# Editing an antibody Fv against a bacterial DUF4286 domain-containing protein

The binder, an antibody Fv, covers a largely helical surface of a bacterial DUF4286 domain-containing protein. This surface includes a glutamate-rich helix, the loop and strand that follow it, and a neighbouring helix bearing aliphatic residues and lysines.

Target: MTAYLIVKSDTSNVNKKEFDDWYQTEHLIEAQEAFRSFSTKRGWIKDTKFHVAIYKFKNISDAEKAISSKNLEILIQKFDLKWDYKVKRTRELLDLAQEI

Starting Fv: VH: EVQLLESGGGLVQPGGSLRLSCAASGFTVNDYKMSWVRQAPGKGLEWVSSINPKEGTTYYADSVKGRFTISRDNSKNTLYLQMNSLRAEDTAVYYCARFASLLKGFPDNTEVWGQGTTVTVSS VL: QAVLTQPASLSASPGASASLTCTLRSGDSIEGIPIYWYQQKPGSPPQYLLRYKFEEDKQQGSGVPSRFSGSKDASANAGILLISGLQSEDEADYYCMIRDFGKSVFGGGTKLTVL

This is the structural model for those sequences.
């Protein structure tokens, strides 16, 4: 069944416009390449400073491989250095149970 | 009307240096991922280096890392490849390319290649 | 390290079809990866033909005839460039490419001869 990696970023301590621009022009594409996700989307939780990136996978096994990969380690290092460790993130795997 | 013109190729001895230029017209270089791709005589295509739009993160093939530097000058709308410590295996035609975007809704997805400039490294 | 393998040569008759393969070696499945295809004629730079990821996520290059199409063979872990209705001007070298975490990887190329 389809699975997702959901990455939520708290941008309260950085410039939101700079974060949005950087994600648009570099980070989302490179993360998709690093994870080999089928499709990727991102957005903002309405009326908050929380950014959400959503990576689609064929199954939960592929999503688990992505979050345990060397590529994720590299992405984390680049992210934290770029934002001076001021952006806290959560990563959650969603194993899709139903789609209608 | 979108064009890429490479220049700066030539004959150089091993250990020498060359700087390649890629003049762009019809678009803004800073808005696109730009790349250098080379082709040795009688061989296939080999990706050399890329520079990301805006922030300018750079990537290099292992065969050139530490010797080549990709850069751009936005005021001249020009991409560069500085090649140092040249070796015989660097002999190739060097192409400048603007790669297509994967972003949905991105207004220009057309991939464009220059005509190439020849680098020959020999004693 | 991603490696793309293409047969060195392929021959086909005018009016027939040619099926050019691009096999991804080891580790990763080709199914989720966009495959880019290029044509190169002697003395000319490469020209972008098309990209194929899925039927719902593909792109034809500008001015590229619809007789050029992409697909995949999951059992072979390969991308496929199909050229139907072969014409003499289709004689060229054909390259596949994938993006790999900021980098690009080309296949070795296939020389297509139209006899």
């Amino acid at each position: 069944m389809t699975a997702y990696l959901i990455v939520k970023s708290d941008t309260s301590n950085v410039n939101k416009k700079e974060f949005d621009d950087w994600y648009q022009t570099e980070h989302l594409i490179e993360a998709q390449e690093a994870f080999r996700s089928f499709s990727t989307k991102r957005g903002w939780i309405k009326d908050t400073k929380f950014h959400v990136a959503i990576y689609k996978f064929k199954n939960i096994s592929d999503a688990e491989k992505a979050i345990s990969s060397k590529n994720l380690e590299i992405l984390i290092q680049k992210f934290d250095l770029k934002w001076d460790y001021k952006v806290k993130r959560t990563r959650e795997l969603l194993d899709l149970a139903q789609e209608i | 009307e979108v064009q890429l013109l490479e220049s700066g190729g030539g004959l150089v001895q091993p250990g020498g240096s060359l700087r390649l230029s890629c003049a762009a017209s019809g678009f803004t270089v800073n808005d696109y991922k730009m790349s250098w791709v080379r082709q040795a005589p009688g061989k296939g295509l080999e990706w050399v280096s890329s520079i990301n739009p805006k922030e300018g993160t750079t990537y290099y093939a292992d065969s050139v890392k530490g010797r080549f530097t990709i850069s751009r000058d936005n005021s001249k709308n020009t991409l560069y490849l500085q090649m140092n410590s040249l070796r015989a295996e660097d002999t190739a035609v060097y192409y400048c390319a603007r790669f297509a975007s994967l972003l949905k809704g991105f207004p220009d997805n057309t991939e464009v290649w220059g005509q190439g400039t020849t680098v020959t490294v020999s004693s | 390290q991603a490696v793309l393998t293409q047969p060195a040569s392929l021959s086909a008759s005018p009016g027939a079809s040619a099926s050019l393969t691009c096999t991804l070696r080891s580790g990763d499945s080709i199914e989720g990866i966009p495959i880019y295809w290029y044509q190169q004629k002697p003395g000319s730079p490469p020209q972008y033909l098309l990209r194929y990821k899925f039927e719902e996520d593909k792109q034809q290059g500008s001015g590229v005839p619809s007789r050029f199409s992409g697909s995949k063979d999951a059992s072979a872990n390969a991308g496929i460039l199909l050229i139907s209705g072969l014409q003499s001007e289709d004689e060229a070298d054909y390259y596949c490419m994938i993006r790999d975490f900021g980098k690009s990887v080309f296949g070795g190329g296939t020389k297509l001869t139209v006899l």

Numbering is sequential along each chain, and binder residues are marked heavy or light. All structures and binding effects here are computed, not measured. Each mutant is compared with the parent, the best design so far.

## 1. Heavy p.Pro53Gln + p.Tyr59Leu

Heavy Pro53 grazes target Thr25, while heavy Tyr59 hydrogen-bonds to target Glu30 and Lys78. Consider this pair of edits, which is predicted to worsen binding greatly. The mutant cannot be placed reliably on the target. Leucine lacks tyrosine's hydrogen-bonding hydroxyl, but either edit could be responsible.

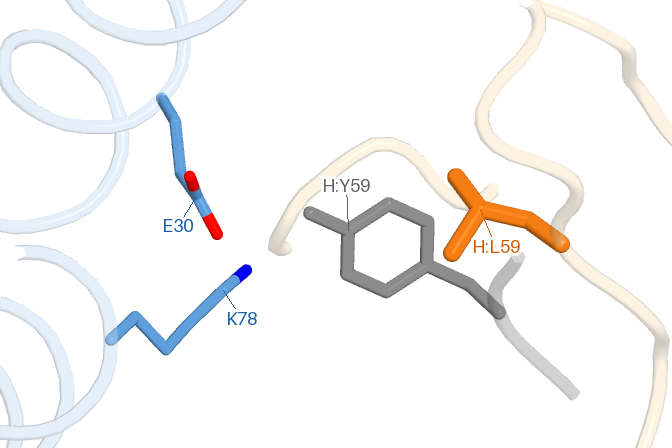
Heavy p.Tyr59Leu beside target Glu30 and Lys78, with the old side chain gray, the new one orange and target residues blue. Throughout, dashed lines are the polar contacts of just the one model drawn; the text follows the consensus of the predictions, so the two can differ.

## 2. Heavy p.Glu55Asp + p.Tyr59Arg

Heavy Glu55 rests against target Trp22 and pairs with target Lys82; heavy Tyr59 bonds to target Glu30 and Lys78. For this mutant, predicted binding is much lower. Heavy Arg59 forms a salt bridge with target Glu30 but approaches target Lys78, and heavy Asp55 lies near target Glu26. Like-charge repulsion at either site may outweigh the new bridge.

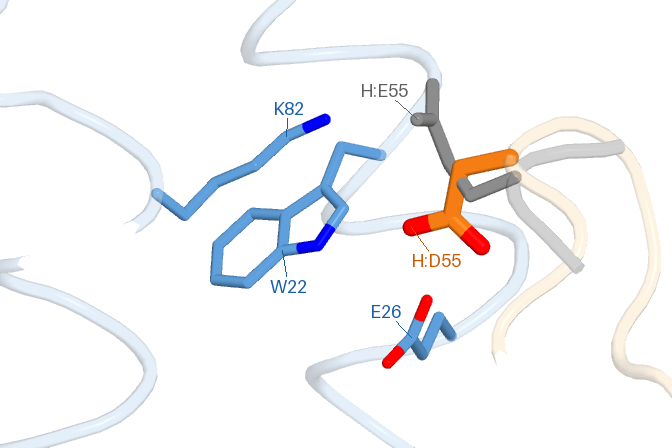
Heavy p.Glu55Asp with target Trp22, Glu26 and Lys82.

## 3. Light p.Ile33Leu + p.Asp100Gln

Light Ile33 leans on target Arg36, with which light Asp100 forms a salt bridge. Should the binder carry both edits, its affinity is expected to rise, and this mutant becomes the parent. Light Leu33 keeps the contact, while light Gln100 has no lasting partner. Light Ser29 and Lys53 gain backbone-mediated hydrogen bonds to target Arg36 and Ser37, respectively, although heavy Asn52 and Glu55 lose polar contacts. Better seating on the target loop is plausible, but neither edit can be credited alone.

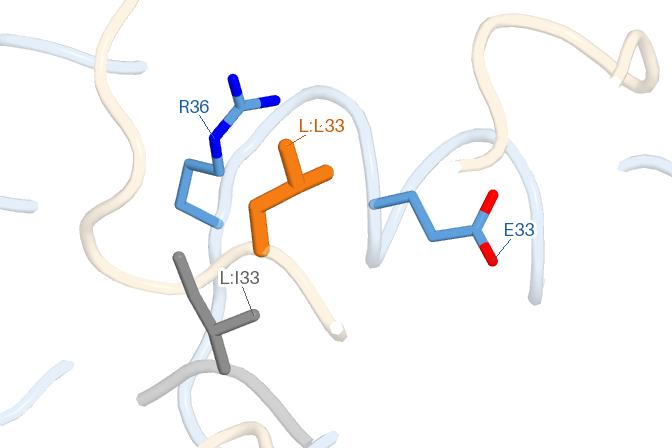
Light p.Ile33Leu with target Glu33 and Arg36.

## 4. Light p.Gly32Pro

Light Gly32 only brushes target Arg36. Per the model, binding after this edit moves downward from the parent. Proline lies against target Arg36 and Phe38, but the recently gained bonds from light Ser29 and Lys53 disappear. Its rigid ring probably restricts the backbone shape that supports them.

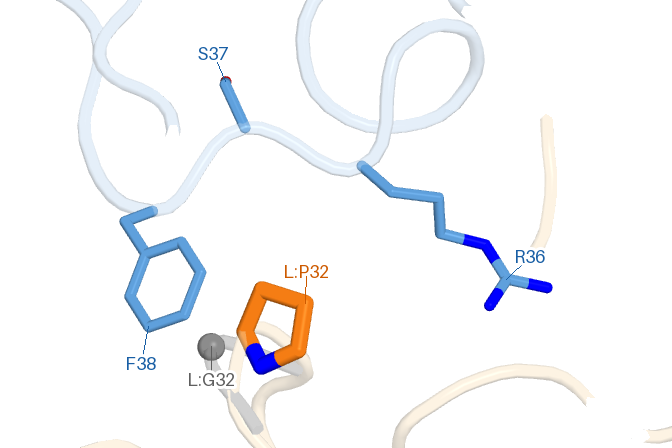
Light p.Gly32Pro with target Arg36, Ser37 and Phe38, the parent overlaid on the new pose.

## 5. Light p.Arg99Gly

Light Arg99 makes marginal contact with target Glu33. Consider glycine here, which is predicted to improve binding and is carried forward. Contact with target Glu33 stays marginal, but the backbone of light Gly32 gains a hydrogen bond to target Gln32. Removing a bulky side chain may let the neighbouring loop settle.

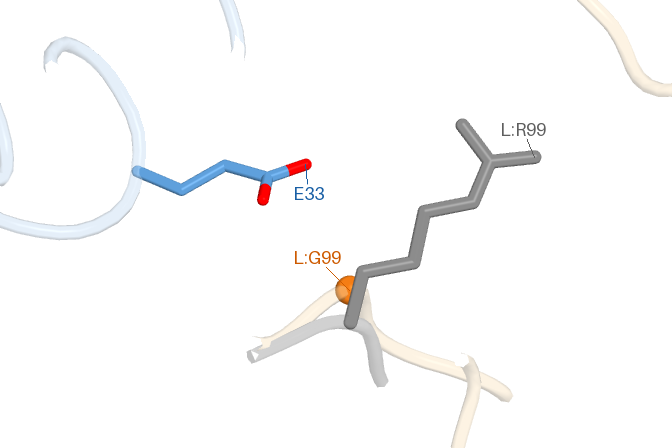
Light p.Arg99Gly with target Glu33.

## 6. Light p.Phe54Asn

Light Phe54 sits against target Phe38 and Lys58. For asparagine, computed binding is higher, and the edit joins the parent. Light Asn54 still touches target Phe38 and adds a hydrogen bond to its backbone, while light Asp28 gains a salt bridge with target Arg36. A compact amide seems well suited to the exposed backbone of this strand.

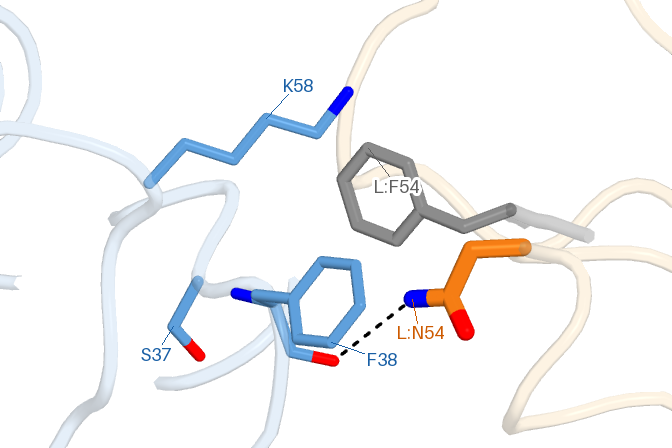
Light p.Phe54Asn with target Ser37, Phe38 and Lys58.

## 7. Light p.Ser29Met + p.Phe101Leu

Light Ser29 bonds through its backbone to target Arg36, and light Phe101 nestles among target Ala34, Asn71, Ile74 and Leu75. Should the binder carry these edits, its predicted affinity will fall. Methionine preserves the backbone bond, but leucine reaches only target Ile74 and Leu75. Reduced packing is the likelier cause, though this mutant does not separate the edits.

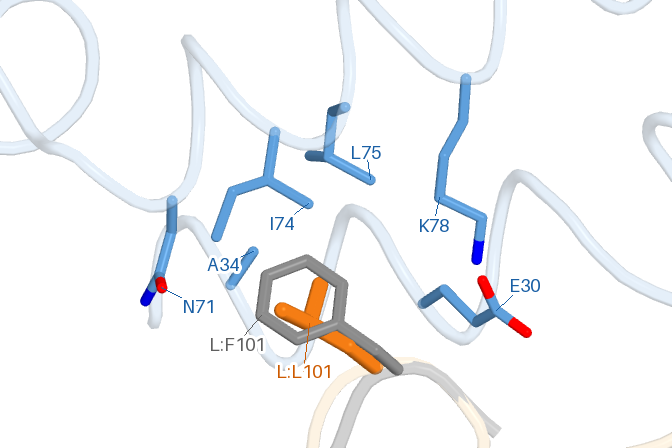
Light p.Phe101Leu with target residues including Ala34, Asn71, Ile74 and Leu75.

## 8. Light p.Phe101Arg

Light Phe101 spans the mostly nonpolar patch around target Ala34, Ile74 and Leu75. Per the model, binding with arginine moves sharply downward. The new residue hydrogen-bonds to target Asn71 but gives up the ring's packing. A charged group is probably a poor substitute on this hydrophobic surface.

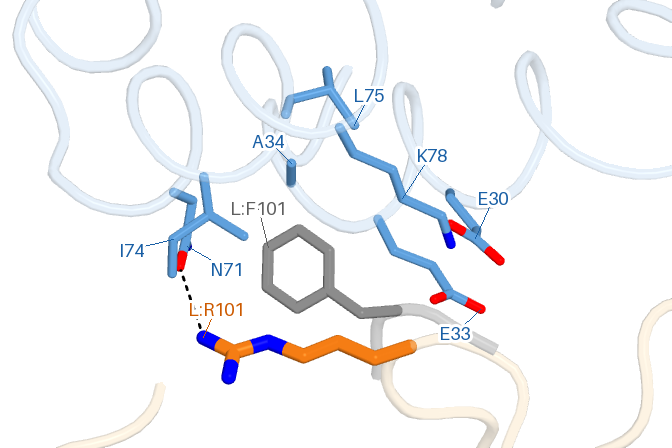
Light p.Phe101Arg with target residues including Ala34, Asn71, Ile74 and Leu75.

## 9. Light p.Asn54Arg

Light Asn54 touches target Phe38 and bonds to its backbone. Consider arginine in its place, which tends to worsen modelled binding. Those interactions persist, but light Lys53 no longer rests on target Gln32, nor light Glu56 on target Phe38. Since asparagine also outperforms phenylalanine, small size may matter alongside hydrogen bonding.

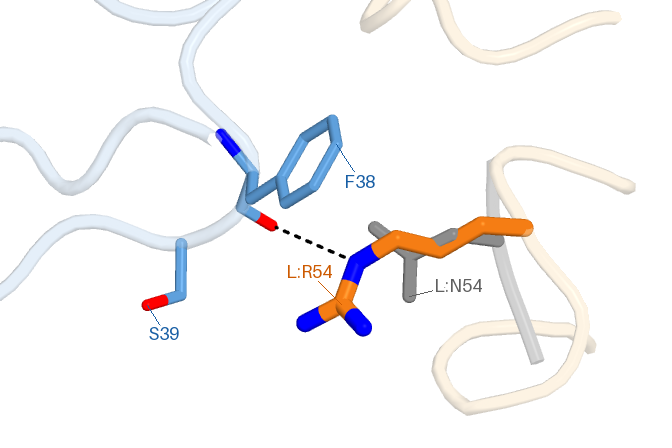
Light p.Asn54Arg with target Phe38 and Ser39.

## 10. Light p.Phe101Leu

Light Phe101, which contacts target Ala34, Asn71, Ile74 and Leu75, now changes to leucine with no accompanying edit. For this mutant, predicted binding is lower. As in mutant 7, leucine misses target Ala34 and Asn71, and light Leu33 parts from target Glu33. Hydrophobicity alone appears insufficient, perhaps because bridging the helices takes the breadth of a ring.

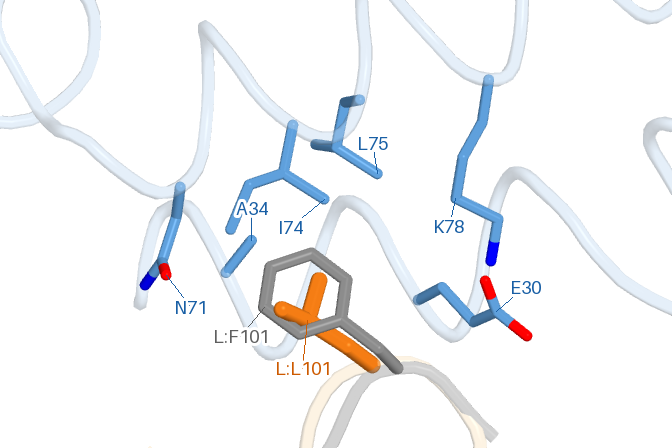
Light p.Phe101Leu amid target Glu30, Ala34, Asn71, Ile74, Leu75 and Lys78.

## 11. Light p.Leu33Lys

Light Leu33 lies against target Glu33 and Arg36. Should the binder carry lysine here, its affinity is expected to fall steeply. Lysine still touches target Arg36 but brings a like charge close to it, and light Phe101 loses contact with target Ile74 and Leu75. Repulsion may shift the interface at a cost that new polar contacts elsewhere cannot repay.

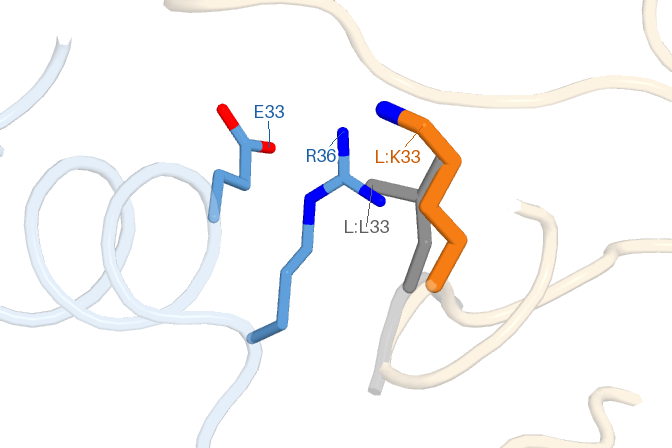
Light p.Leu33Lys with target Glu33 and Arg36.

## 12. Heavy p.Pro53Arg + light p.Gly99Glu

Heavy Pro53 rests on target Thr25, and light Gly99 scarcely reaches target Glu33. Per the model, binding after these edits drops far below the parent's. Arginine keeps the threonine contact, while glutamate places negative charge near target Glu33, and light Gly32 loses its bond to target Gln32. Repulsion and crowding are plausible, though losing the proline may also contribute.

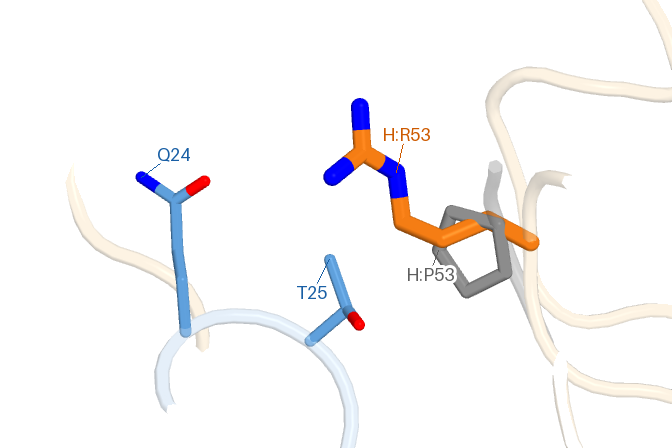
Heavy p.Pro53Arg with target Gln24 and Thr25.

## 13. Heavy p.Pro53Leu + light p.Leu33Ser

Heavy Pro53 contacts target Thr25, and light Leu33 contacts target Glu33 and Arg36. Consider this combination, which is predicted to weaken binding greatly. Heavy Leu53 keeps its contact, whereas light Ser33 trades packing for a hydrogen bond to target Arg36. Light Ser29 and Asn54 lose their hydrogen bonds to the target. Either reduced nonpolar bulk or a loosened heavy-chain loop could explain the decline.

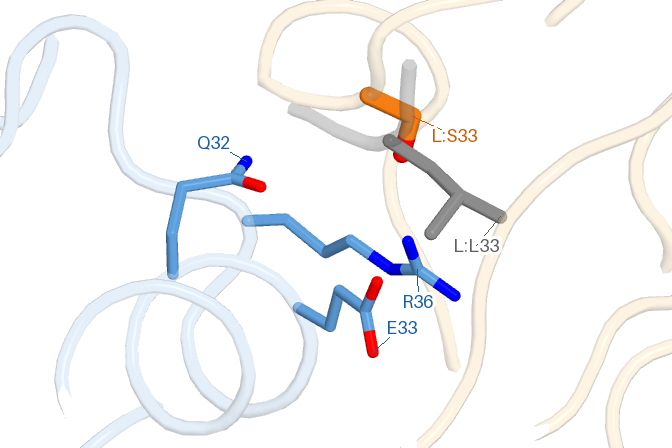
Light p.Leu33Ser with target Gln32, Glu33 and Arg36.

## 14. Heavy p.Phe106Thr + light p.Lys53Thr

Heavy Phe106 has no persistent target partner; light Lys53 lies along target Gln32 and Phe38 and bonds to the backbone of target Ser37 and Phe38. For this mutant, computed binding is lower. Heavy Thr106 remains unengaged, and light Thr53 merely skims target Gln32. Threonine is probably too short to reach the target backbone, although the heavy edit could act indirectly.

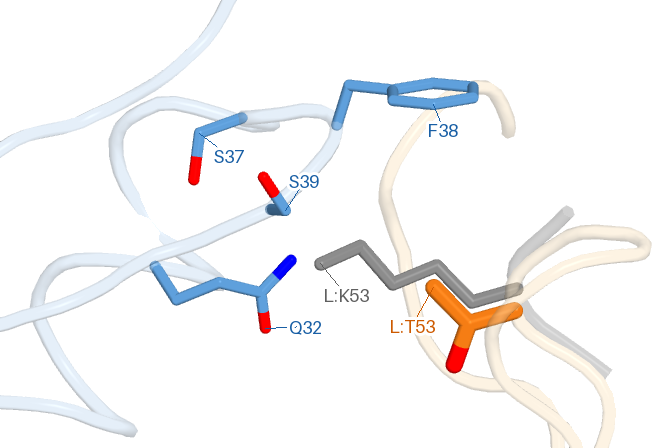
Light p.Lys53Thr with target Gln32, Ser37, Phe38 and Ser39.

## 15. Light p.Gly99Leu

Light Gly99 has only faint contact with target Glu33. Should the binder carry leucine, its modelled affinity will fall sharply. Leucine presses against target Glu33, but the bond from light Gly32 to target Gln32 disappears. That bond is also absent with arginine or glutamate here, suggesting that bulk interferes regardless of charge.

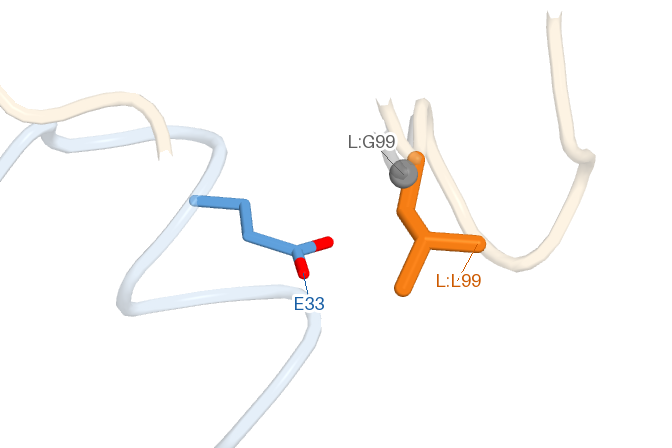
Light p.Gly99Leu with target Glu33.

## The resulting design and the target's preferences

The best design is mutant 6, carrying light p.Ile33Leu + p.Phe54Asn + p.Arg99Gly + p.Asp100Gln. Its interface is confidently modelled, and its predicted binding is far better than that of the starting Fv.

Final Fv: VH: EVQLLESGGGLVQPGGSLRLSCAASGFTVNDYKMSWVRQAPGKGLEWVSSINPKEGTTYYADSVKGRFTISRDNSKNTLYLQMNSLRAEDTAVYYCARFASLLKGFPDNTEVWGQGTTVTVSS VL: QAVLTQPASLSASPGASASLTCTLRSGDSIEGLPIYWYQQKPGSPPQYLLRYKNEEDKQQGSGVPSRFSGSKDASANAGILLISGLQSEDEADYYCMIGQFGKSVFGGGTKLTVL

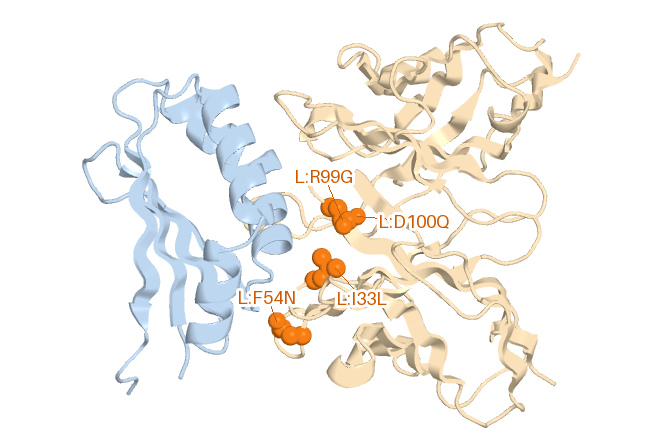
The final complex, with the target pale blue, the binder pale orange and side chains that differ from the start as orange spheres.

The predictions favor a broad aromatic ring at light 101, between target Ala34 and the helix bearing target Ile74 and Leu75, and a nonpolar leucine at light 33 against target Glu33 and Arg36. Along the backbone of target Ser37 and Phe38, they favor a long lysine at light 53 beside a compact asparagine at light 54. Glycine is preferred at light 32 and 99, apparently for flexibility and space.

On the heavy chain, they support keeping Pro53, Glu55 and Tyr59 opposite target Thr25, Lys82 and Glu30, respectively, although these positions change only in combined edits. They disfavor positive charge beside target Arg36, bulk at light 54 or 99 and, less certainly, acidic groups close to target Glu26 or Glu33. A new contact tends not to help predicted binding when it displaces the ring's packing or the hydrogen bonds around the target loop.